Biochemist: The target is a DUF6894 domain-containing protein from Rhizobiaceae: MPHFYFNLVDHEGFSGGEEAYAFPDVATALVEAEIVLAEMALDGLPQGPLGRLEVEVLDEARVCVGKVSLELRRQIFP

The starting antibody Fv has heavy (HC) and light (LC) chains, each numbered sequentially: VH: EVKLVESGGGLVKPGGSLKLSCAASGFHFRTHYMSWVRQSPEKRLEWVAEVSKDGDSTYYPDTVTGRFTISRDNAKNILYLEMSSLRSEDTAMYYCTRTLNHEIVNFYKTYWGQGTLVTVSA VL: DILLTQSPASLSASVGETVTITCRASENIRNNLAWYQQKQGKSPQLLVYNAKRLEEGVPSRFSGSGSDTQFSLKINTLQPEDFGTYYCQHHYSYPYTFGGGTKLEIK

Predicted structure:
């Protein structure tokens, strides 16, 4: 079963990437990245007036094989 | 606004028991690990308990294992700490903490409540 | 248990100075270290998480550095509101232990 690294990327930097996790394929790993982003949104992340979070999925050679991003846009009308 | 409000502290004799509560609001309580951290009169900080999102897993240091029980009520958004066989060294300010833990991306952050004072004295 | 050793235990400095506080771990904890500031009579507040990431609202004069066993918190151009006690904590494995604290006092 192939292994993948997951990096969280935002405007302040990144975290993750030191442990690999097994998934059947890239598509399944990307679904996990989507779930992580949804959980972080429930936590109230990204913080700030407008934010973007991105999870990069890397293969065993540390090559990026996919990305998932989440953006929050709030508009208040007068 | 995230709020963590601890209560239930007070004066208790050695060997006694006390139950602390932490009322949580402003976030999805059931999606977070929750913890208790205490601060002694000498200002030393000690993590003393953690409970998983669903309440099924609990973790303690050796200093309190067997005497303290962490639990949560996800329907009421309340975190508990049951303390028994209390000793003078358990005297501390007890803080409820909210933990953002997203292991697969190695993301860990902790936010603190205001604290509740426990004094164990003869 | 992983021991965190903070130094110095106390530090006197003047407004406008730059100070560095260190935290040494007894084991490799990668980047699993947080820094907290505690002002008199208040609960600890998060400054830095994952060794180097600044919490929302924390002034850019604060910075975290290091990895593995050696970590530092640097405060550039000290302000009056920066005096208080600073703690490190790891979240690598249970129990999540704290450093002994560094008291930063105005000279």
């Amino acid at each position: 079963m192939p292994h993948f690294y997951f990096n969280l990327v935002d405007h302040e930097g990144f975290s993750g990437g030191e442990e690999a996790y097994a998934f059947p394929d890239v598509a399944t790993a990307l679904v996990e990245a989507e779930i992580v982003l949804a959980e972080m949104a429930l936590d109230g992340l990204p913080q700030g007036p407008l934010g973007r979070l991105e999870v990069e999925v890397l293969d065993e050679a540390r090559v990026c094989v996919g990305k998932v991003s989440l953006e929050l846009r709030r508009q208040i009308f007068p | 606004e995230v709020k963590l409000v601890e209560s239930g502290g007070g004066l208790v004799k050695p060997g006694g028991s006390l139950k602390l509560s932490c009322a949580a609001s402003g976030f999805h309580f059931r999606t977070h690990y929750m913890s208790w951290v205490r601060q002694s009169p000498e200002k030393r900080l000690e993590w003393v308990a953690e409970v998983s999102k669903d309440g099924d897993s609990t973790y303690y240091p050796d200093t309190v294992t067997g005497r303290f029980t962490i639990s949560r009520d996800n329907a009421k958004n309340i975190l508990y700490l049951e303390m028994s066989s209390l000793r003078s060294e358990d005297t501390a300010m007890y803080y409820c903490t909210r933990t953002l833990n997203h292991e697969i991306v190695n993301f860990y952050k902790t936010y603190w409540g205001q604290g509740t004072l426990v004094t164990v004295s003869a | 248990d992983i021991l965190l050793t903070q130094s110095p235990a106390s530090l006197s400095a003047s407004v406008g100075e730059t100070v560095t506080i260190t935290c040494r771990a007894s084991e490799n904890i990668r980047n699993n270290l947080a820094w907290y500031q505690q002002k008199q009579g208040k609960s600890p507040q998060l400054l830095v998480y994952n060794a180097k990431r600044l919490e929302e609202g924390v002034p850019s004069r604060f910075s975290g550095s290091g990895s593995d066993t050696q970590f530092s918190l640097k405060i550039n151009t000290l302000q009056p509101e920066d005096f208080g006690t600073y703690y490190c904590q790891h979240h690598y494995s249970y129990p999540y232990t704290f450093g002994g604290g560094t008291k930063l006092e105005i000279k």

Structural biologist: None of these binders has been made or assayed; structures and binding effects alike are predictions.

Biochemist: What happens with HC I104P in CDR-H3, together with LC R53K/S93G in CDR-L2 and CDR-L3?

Structural biologist: Computed binding goes down sharply. In the parent sequence, HC I104 packs against target F6, Y21, F23, E32 and V36, LC R53 forms a salt bridge with target D10, and LC S93 has no stable contact. The mutant cannot be placed reliably. Proline may distort the loop, but the three effects are inseparable.

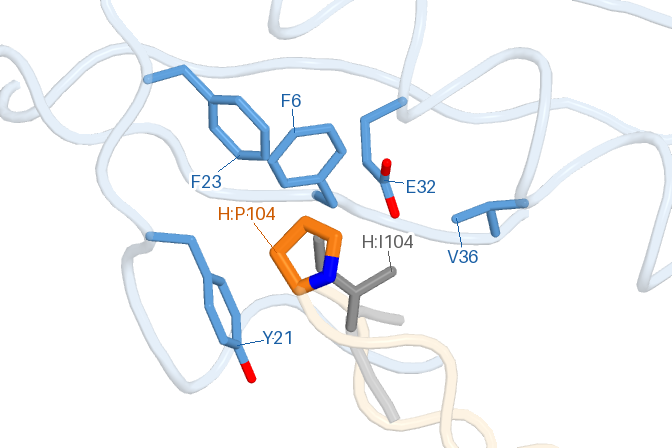
HC I104P near target F6, Y21, F23, E32 and V36, with the old side chain gray, the new one orange and the target blue. These views use one predicted model apiece and draw its polar contacts as dashes; the description keeps to bonds found in a majority of the models.

Biochemist: And HC V105E, also in CDR-H3?

Structural biologist: The predicted effect is strongly negative. The valine nestles against target F6, L8, V36 and V55, and its backbone hydrogen-bonds to target S15. With glutamate, no dependable binding mode emerges, probably because burying a charge among hydrophobic side chains is costly.

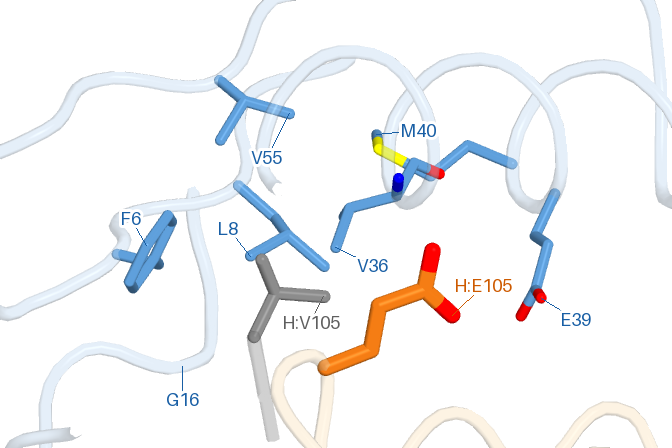
HC V105E amid target F6, L8, V36, M40 and V55.

Biochemist: What about HC Y111F, at the end of that loop?

Structural biologist: Computed binding is essentially unchanged. The tyrosine only grazes target Q47, and phenylalanine makes no lasting contact, so the hydroxyl seems dispensable. HC R98 loses a hydrogen bond to the backbone of target D43, at no evident cost. The parent sequence stays.

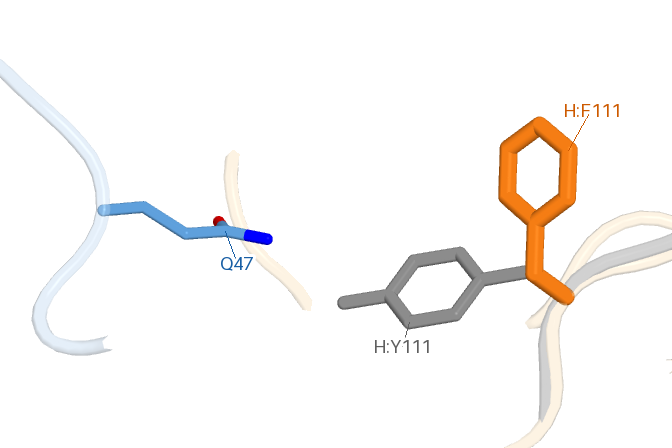
HC Y111F beside target Q47.

Biochemist: How does HC E103R fare with LC N31S/E56N?

Structural biologist: It outperforms in silico and becomes the parent sequence. In CDR-L2, LC E56 sits near the like-charged target E12, whereas asparagine packs against and hydrogen-bonds to target Q47. HC 103 brushes target Y21 before and after, and LC 31 in CDR-L1 begins to brush target E18. HC K53 gains a salt bridge to target E39, while LC R30 loses one to target E19. Removing two negative charges plausibly suits this acidic surface, though no single substitution can be credited.

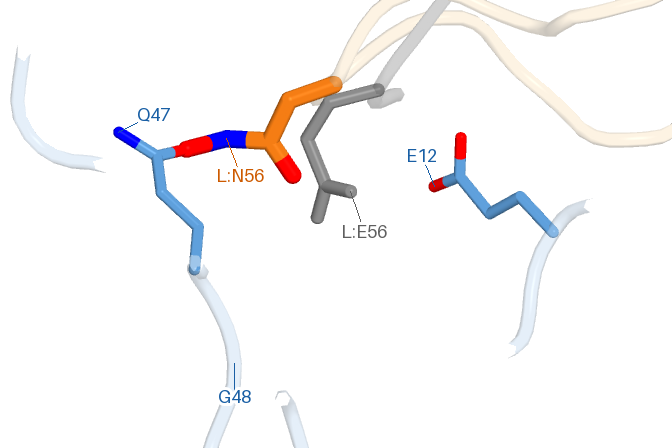
LC E56N with target E12, Q47 and G48.

Biochemist: What does HC K109R do in CDR-H3?

Structural biologist: It is predicted to weaken binding greatly. The lysine just reaches target L45, and arginine has no steady partner. HC H102 and I104 also lose packing against target M40 and V36, respectively. Perhaps the bulkier group unsettles the loop; its own contacts explain little.

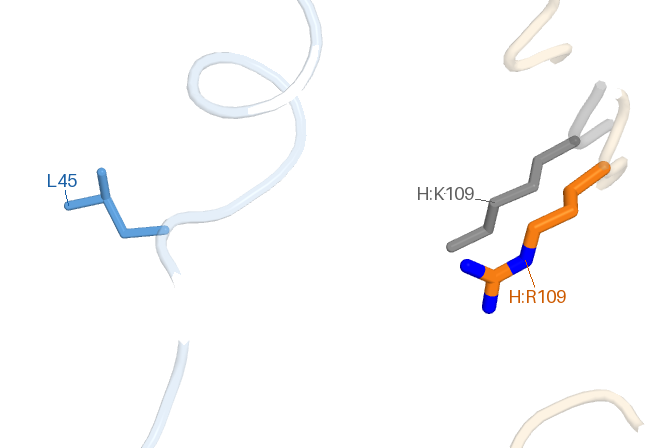
HC K109R near target L45.

Biochemist: And LC R53I?

Structural biologist: Computed binding goes down. Besides its salt bridge to target D10, the arginine packs against target F14 and hydrogen-bonds to the backbone of target L8 and G13. Isoleucine, with neither charge nor side-chain donors, keeps none of this.

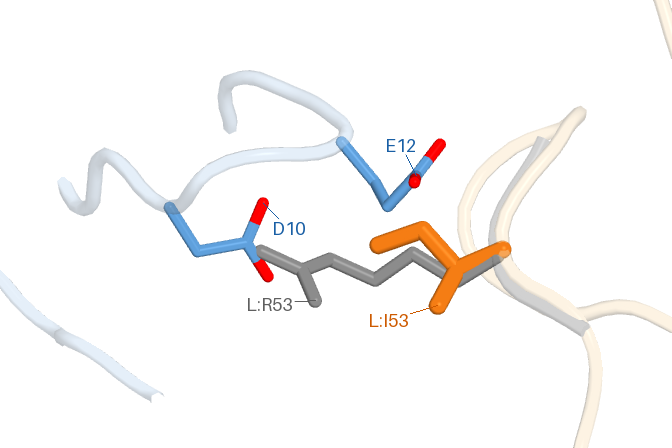
LC R53I near target D10 and E12, with the old binder overlaid on the new pose.

Biochemist: What comes of HC V105A?

Structural biologist: It underperforms badly in silico. The valine's packing against target F6, L8 and V55 gives way to a complex too uncertain to interpret. Alanine probably leaves this hydrophobic pocket underfilled, so being nonpolar appears insufficient.

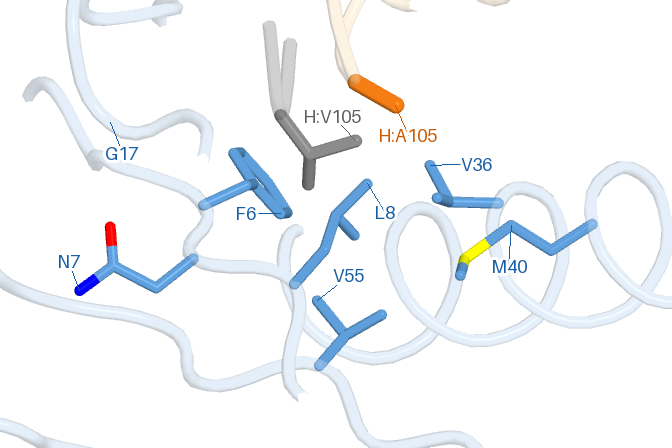
HC V105A among target F6, L8, V36, M40 and V55.

Biochemist: How about HC L100F in CDR-H3?

Structural biologist: The predicted effect is negative. The ring keeps leucine's packing against target D43 and adds target L45, but HC I104 loses target V36. The extra bulk may shift the loop away from a more valuable contact.

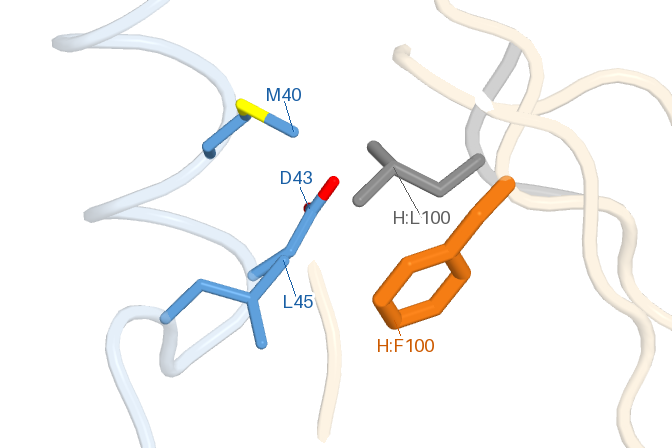
HC L100F with target M40, D43 and L45.

Biochemist: And HC L100H/R103F/I104Y?

Structural biologist: Computed binding falls steeply, although the contacts hardly show why. HC 100 still packs against target D43, and HC 103 still skims target Y21. The tyrosine keeps isoleucine's partners and adds target F23. Three new rings could strain the loop, or the lost positive charge could matter.

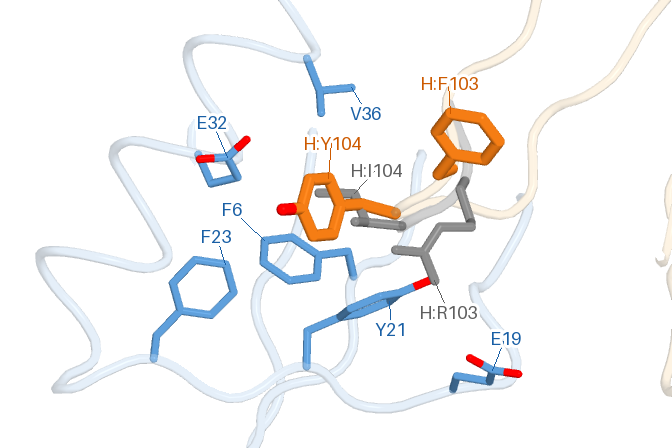
HC I104Y and R103F with target F6, E19, Y21, F23, E32 and V36.

Biochemist: What about HC Y111I with LC R30E/R53H?

Structural biologist: That mutant is predicted to weaken binding substantially. In CDR-L1, LC 30 trades a salt bridge with target E18 for a like-charge pairing. LC H53 hydrogen-bonds to target D10 but lacks arginine's salt bridge and backbone bonds, and HC 111 loses a faint touch on target D43. Poorer charge matching is a likely contributor, despite a new salt bridge from HC K109 to target D43.

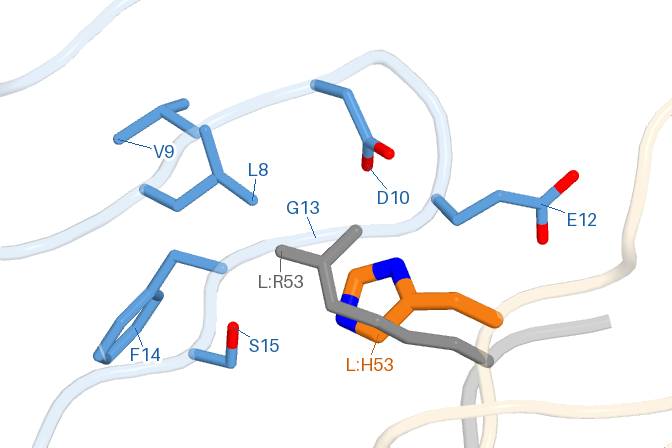
LC R53H beside target D10, E12, G13, F14 and S15.

Biochemist: How does HC N106L with LC S31K/R53K turn out?

Structural biologist: It underperforms in silico. HC 106, in CDR-H3, extends its packing from target G16 to G17 as well, while LC 31 loses its light touch on target E18. LC K53 keeps the salt bridge to target D10 but not arginine's backbone hydrogen bonds. Charge alone may be inadequate there, though the other substitutions cloud that inference.

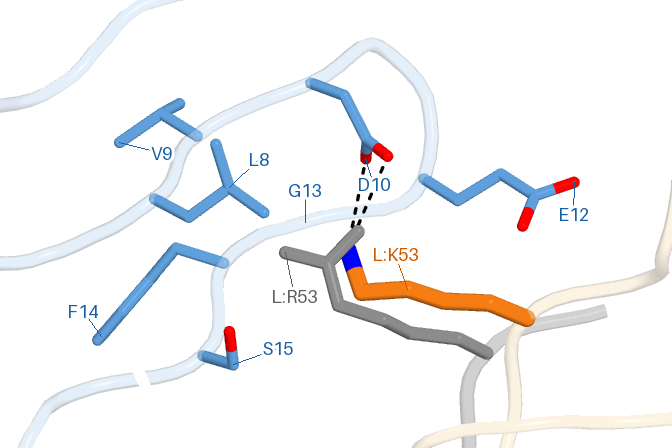
LC R53K alongside target L8, D10, G13 and F14.

Biochemist: What does HC T31I do in CDR-H1?

Structural biologist: Computed binding goes up, and this mutant becomes the parent sequence. Threonine packs against target E39; isoleucine keeps that and reaches target L42 on the same helix, so added hydrophobic contact is the likely benefit. The backbones of HC R103 and V105 also gain hydrogen bonds to target Y21 and G16, respectively.

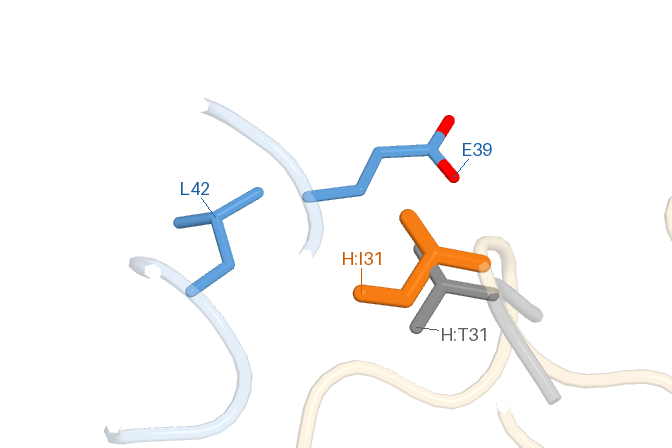
HC T31I against target E39 and L42.

Biochemist: And LC N56E, restoring the starting residue?

Structural biologist: The predicted effect is neutral, so asparagine stays. Glutamate still packs against target Q47 but drops the hydrogen bond. That bond therefore seems to add little, and this position alone may not explain the earlier triple mutant's predicted gain.

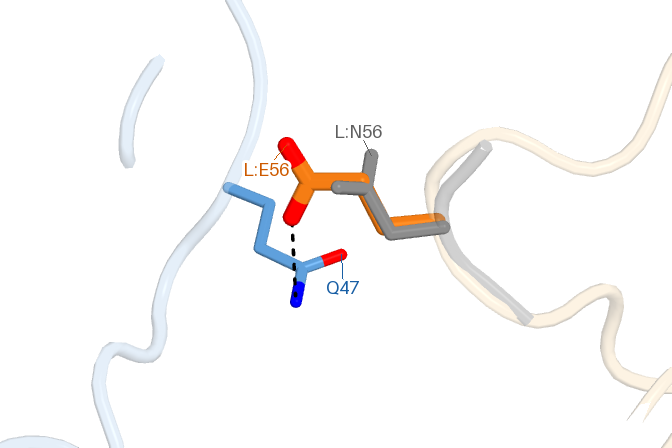
LC N56E next to target Q47.

Biochemist: What about HC V105M with LC R30I/S31W?

Structural biologist: Computed binding drops a long way, and no trustworthy pose remains. In the parent sequence, HC V105 fills its pocket, LC R30 forms a salt bridge with target E19, and LC S31 hydrogen-bonds to target E18. Methionine may fit poorly, but losing both polar side chains could also be responsible.

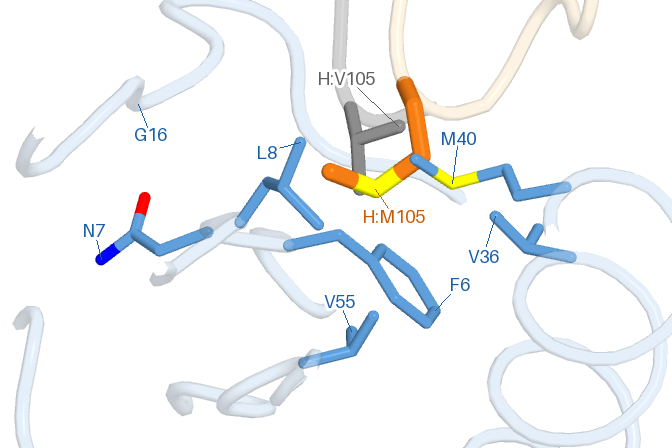
HC V105M surrounded by target F6, L8, V36, M40 and V55.

Biochemist: And HC K109R with LC R53K/H91Y?

Structural biologist: The predicted effect is negative. LC K53 holds on to target D10 but loses arginine's hydrogen bonds to target L8 and S15. HC 109 stops grazing target L45, and LC 91, in CDR-L3, has no regular contact either way. HC N106 gains a hydrogen bond to target E18, evidently too little to compensate. The cause could lie in either chain.

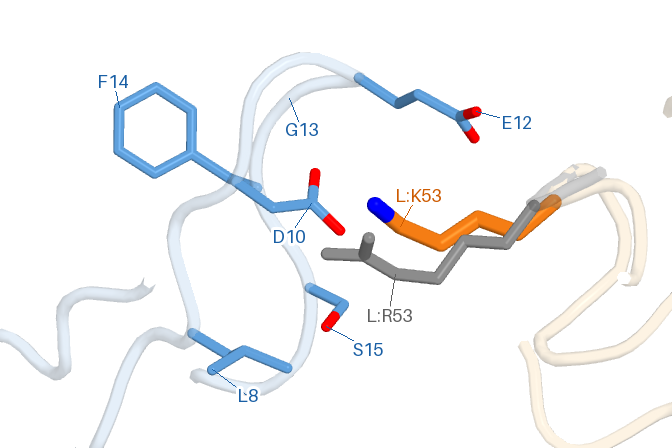
LC R53K near target L8, D10 and S15.

Biochemist: How does HC I31K fare?

Structural biologist: It is predicted to weaken binding severely. Lysine keeps contact with target L42 but loses packing against target E39, and forms no salt bridge with it. HC L100 and I104 also lose target M40 and E32, respectively. Shape seems to matter more here than charge.

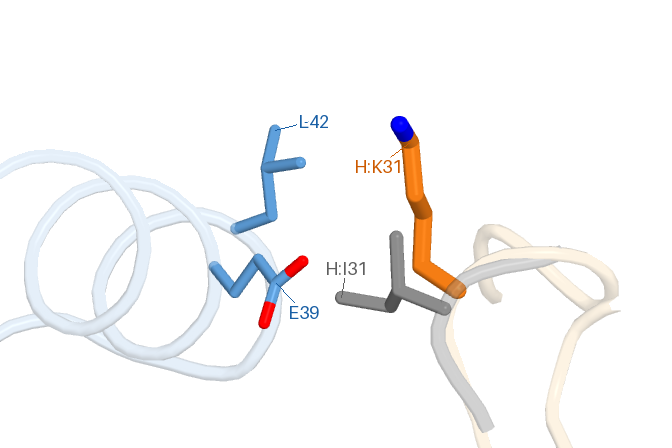
HC I31K with target E39 and L42.

Biochemist: And HC I31H?

Structural biologist: Computed binding goes down. Histidine also touches target L42 without E39. CDR-H3 gains some contacts but loses both backbone hydrogen bonds that came with isoleucine. Threonine and isoleucine each pack against target E39, suggesting that a side chain branched near the backbone fits best.

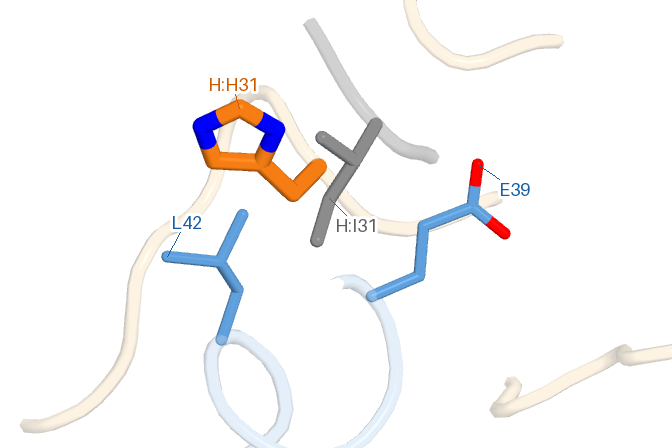
HC I31H beside target E39 and L42.

Biochemist: What does HC K109R do alone in this parent sequence?

Structural biologist: It underperforms in silico. Its slight contact moves from target L45 to D43, and HC V105 loses packing against target V55. As before, the harm may be indirect, through the seating of CDR-H3.

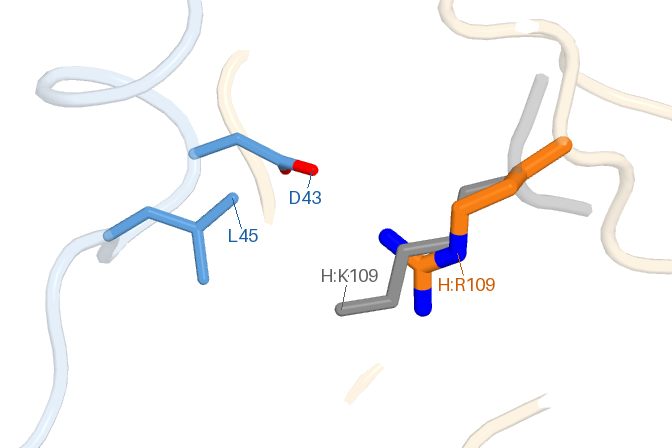
HC K109R near target D43 and L45.

Biochemist: Which design is best overall?

Structural biologist: The one carrying HC T31I/E103R and LC N31S/E56N. Its computed binding is far above the starting design's, though the modelled interface is only moderately certain.

Its sequence is: VH: EVKLVESGGGLVKPGGSLKLSCAASGFHFRIHYMSWVRQSPEKRLEWVAEVSKDGDSTYYPDTVTGRFTISRDNAKNILYLEMSSLRSEDTAMYYCTRTLNHRIVNFYKTYWGQGTLVTVSA VL: DILLTQSPASLSASVGETVTITCRASENIRSNLAWYQQKQGKSPQLLVYNAKRLENGVPSRFSGSGSDTQFSLKINTLQPEDFGTYYCQHHYSYPYTFGGGTKLEIK

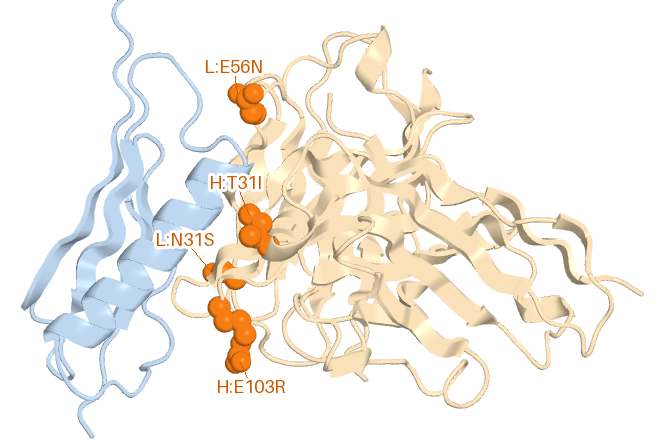
The final complex, with the target pale blue, the binder pale orange and side chains that differ from the start as orange spheres.

Biochemist: So what does this target want from a binder?

Structural biologist: The predictions favor a hydrophobic CDR-H3 tip lodged between the target's helix and strands: valine at HC 105 against target F6, L8 and V55, flanked by HC I104 and by HC F107, which covers target L8, M40 and L45. Along the helix, they favor isoleucine at HC 31 for target E39 and L42, and leucine over phenylalanine at HC 100.

Around that core, they favor positive partners for the target's acids. Arginine at LC 53 offers both a salt bridge to target D10 and further hydrogen bonds. LC R30 and HC R103 pair with target E19, HC K53 with target E39, and HC R98 with target D43. LC 56 and HC 111 tolerate the single substitutions tried.

They disfavor shrinking or charging HC 105, replacing LC R53, and adding positive charge indiscriminately, as with lysine at HC 31. Even the conservative HC K109R is best avoided.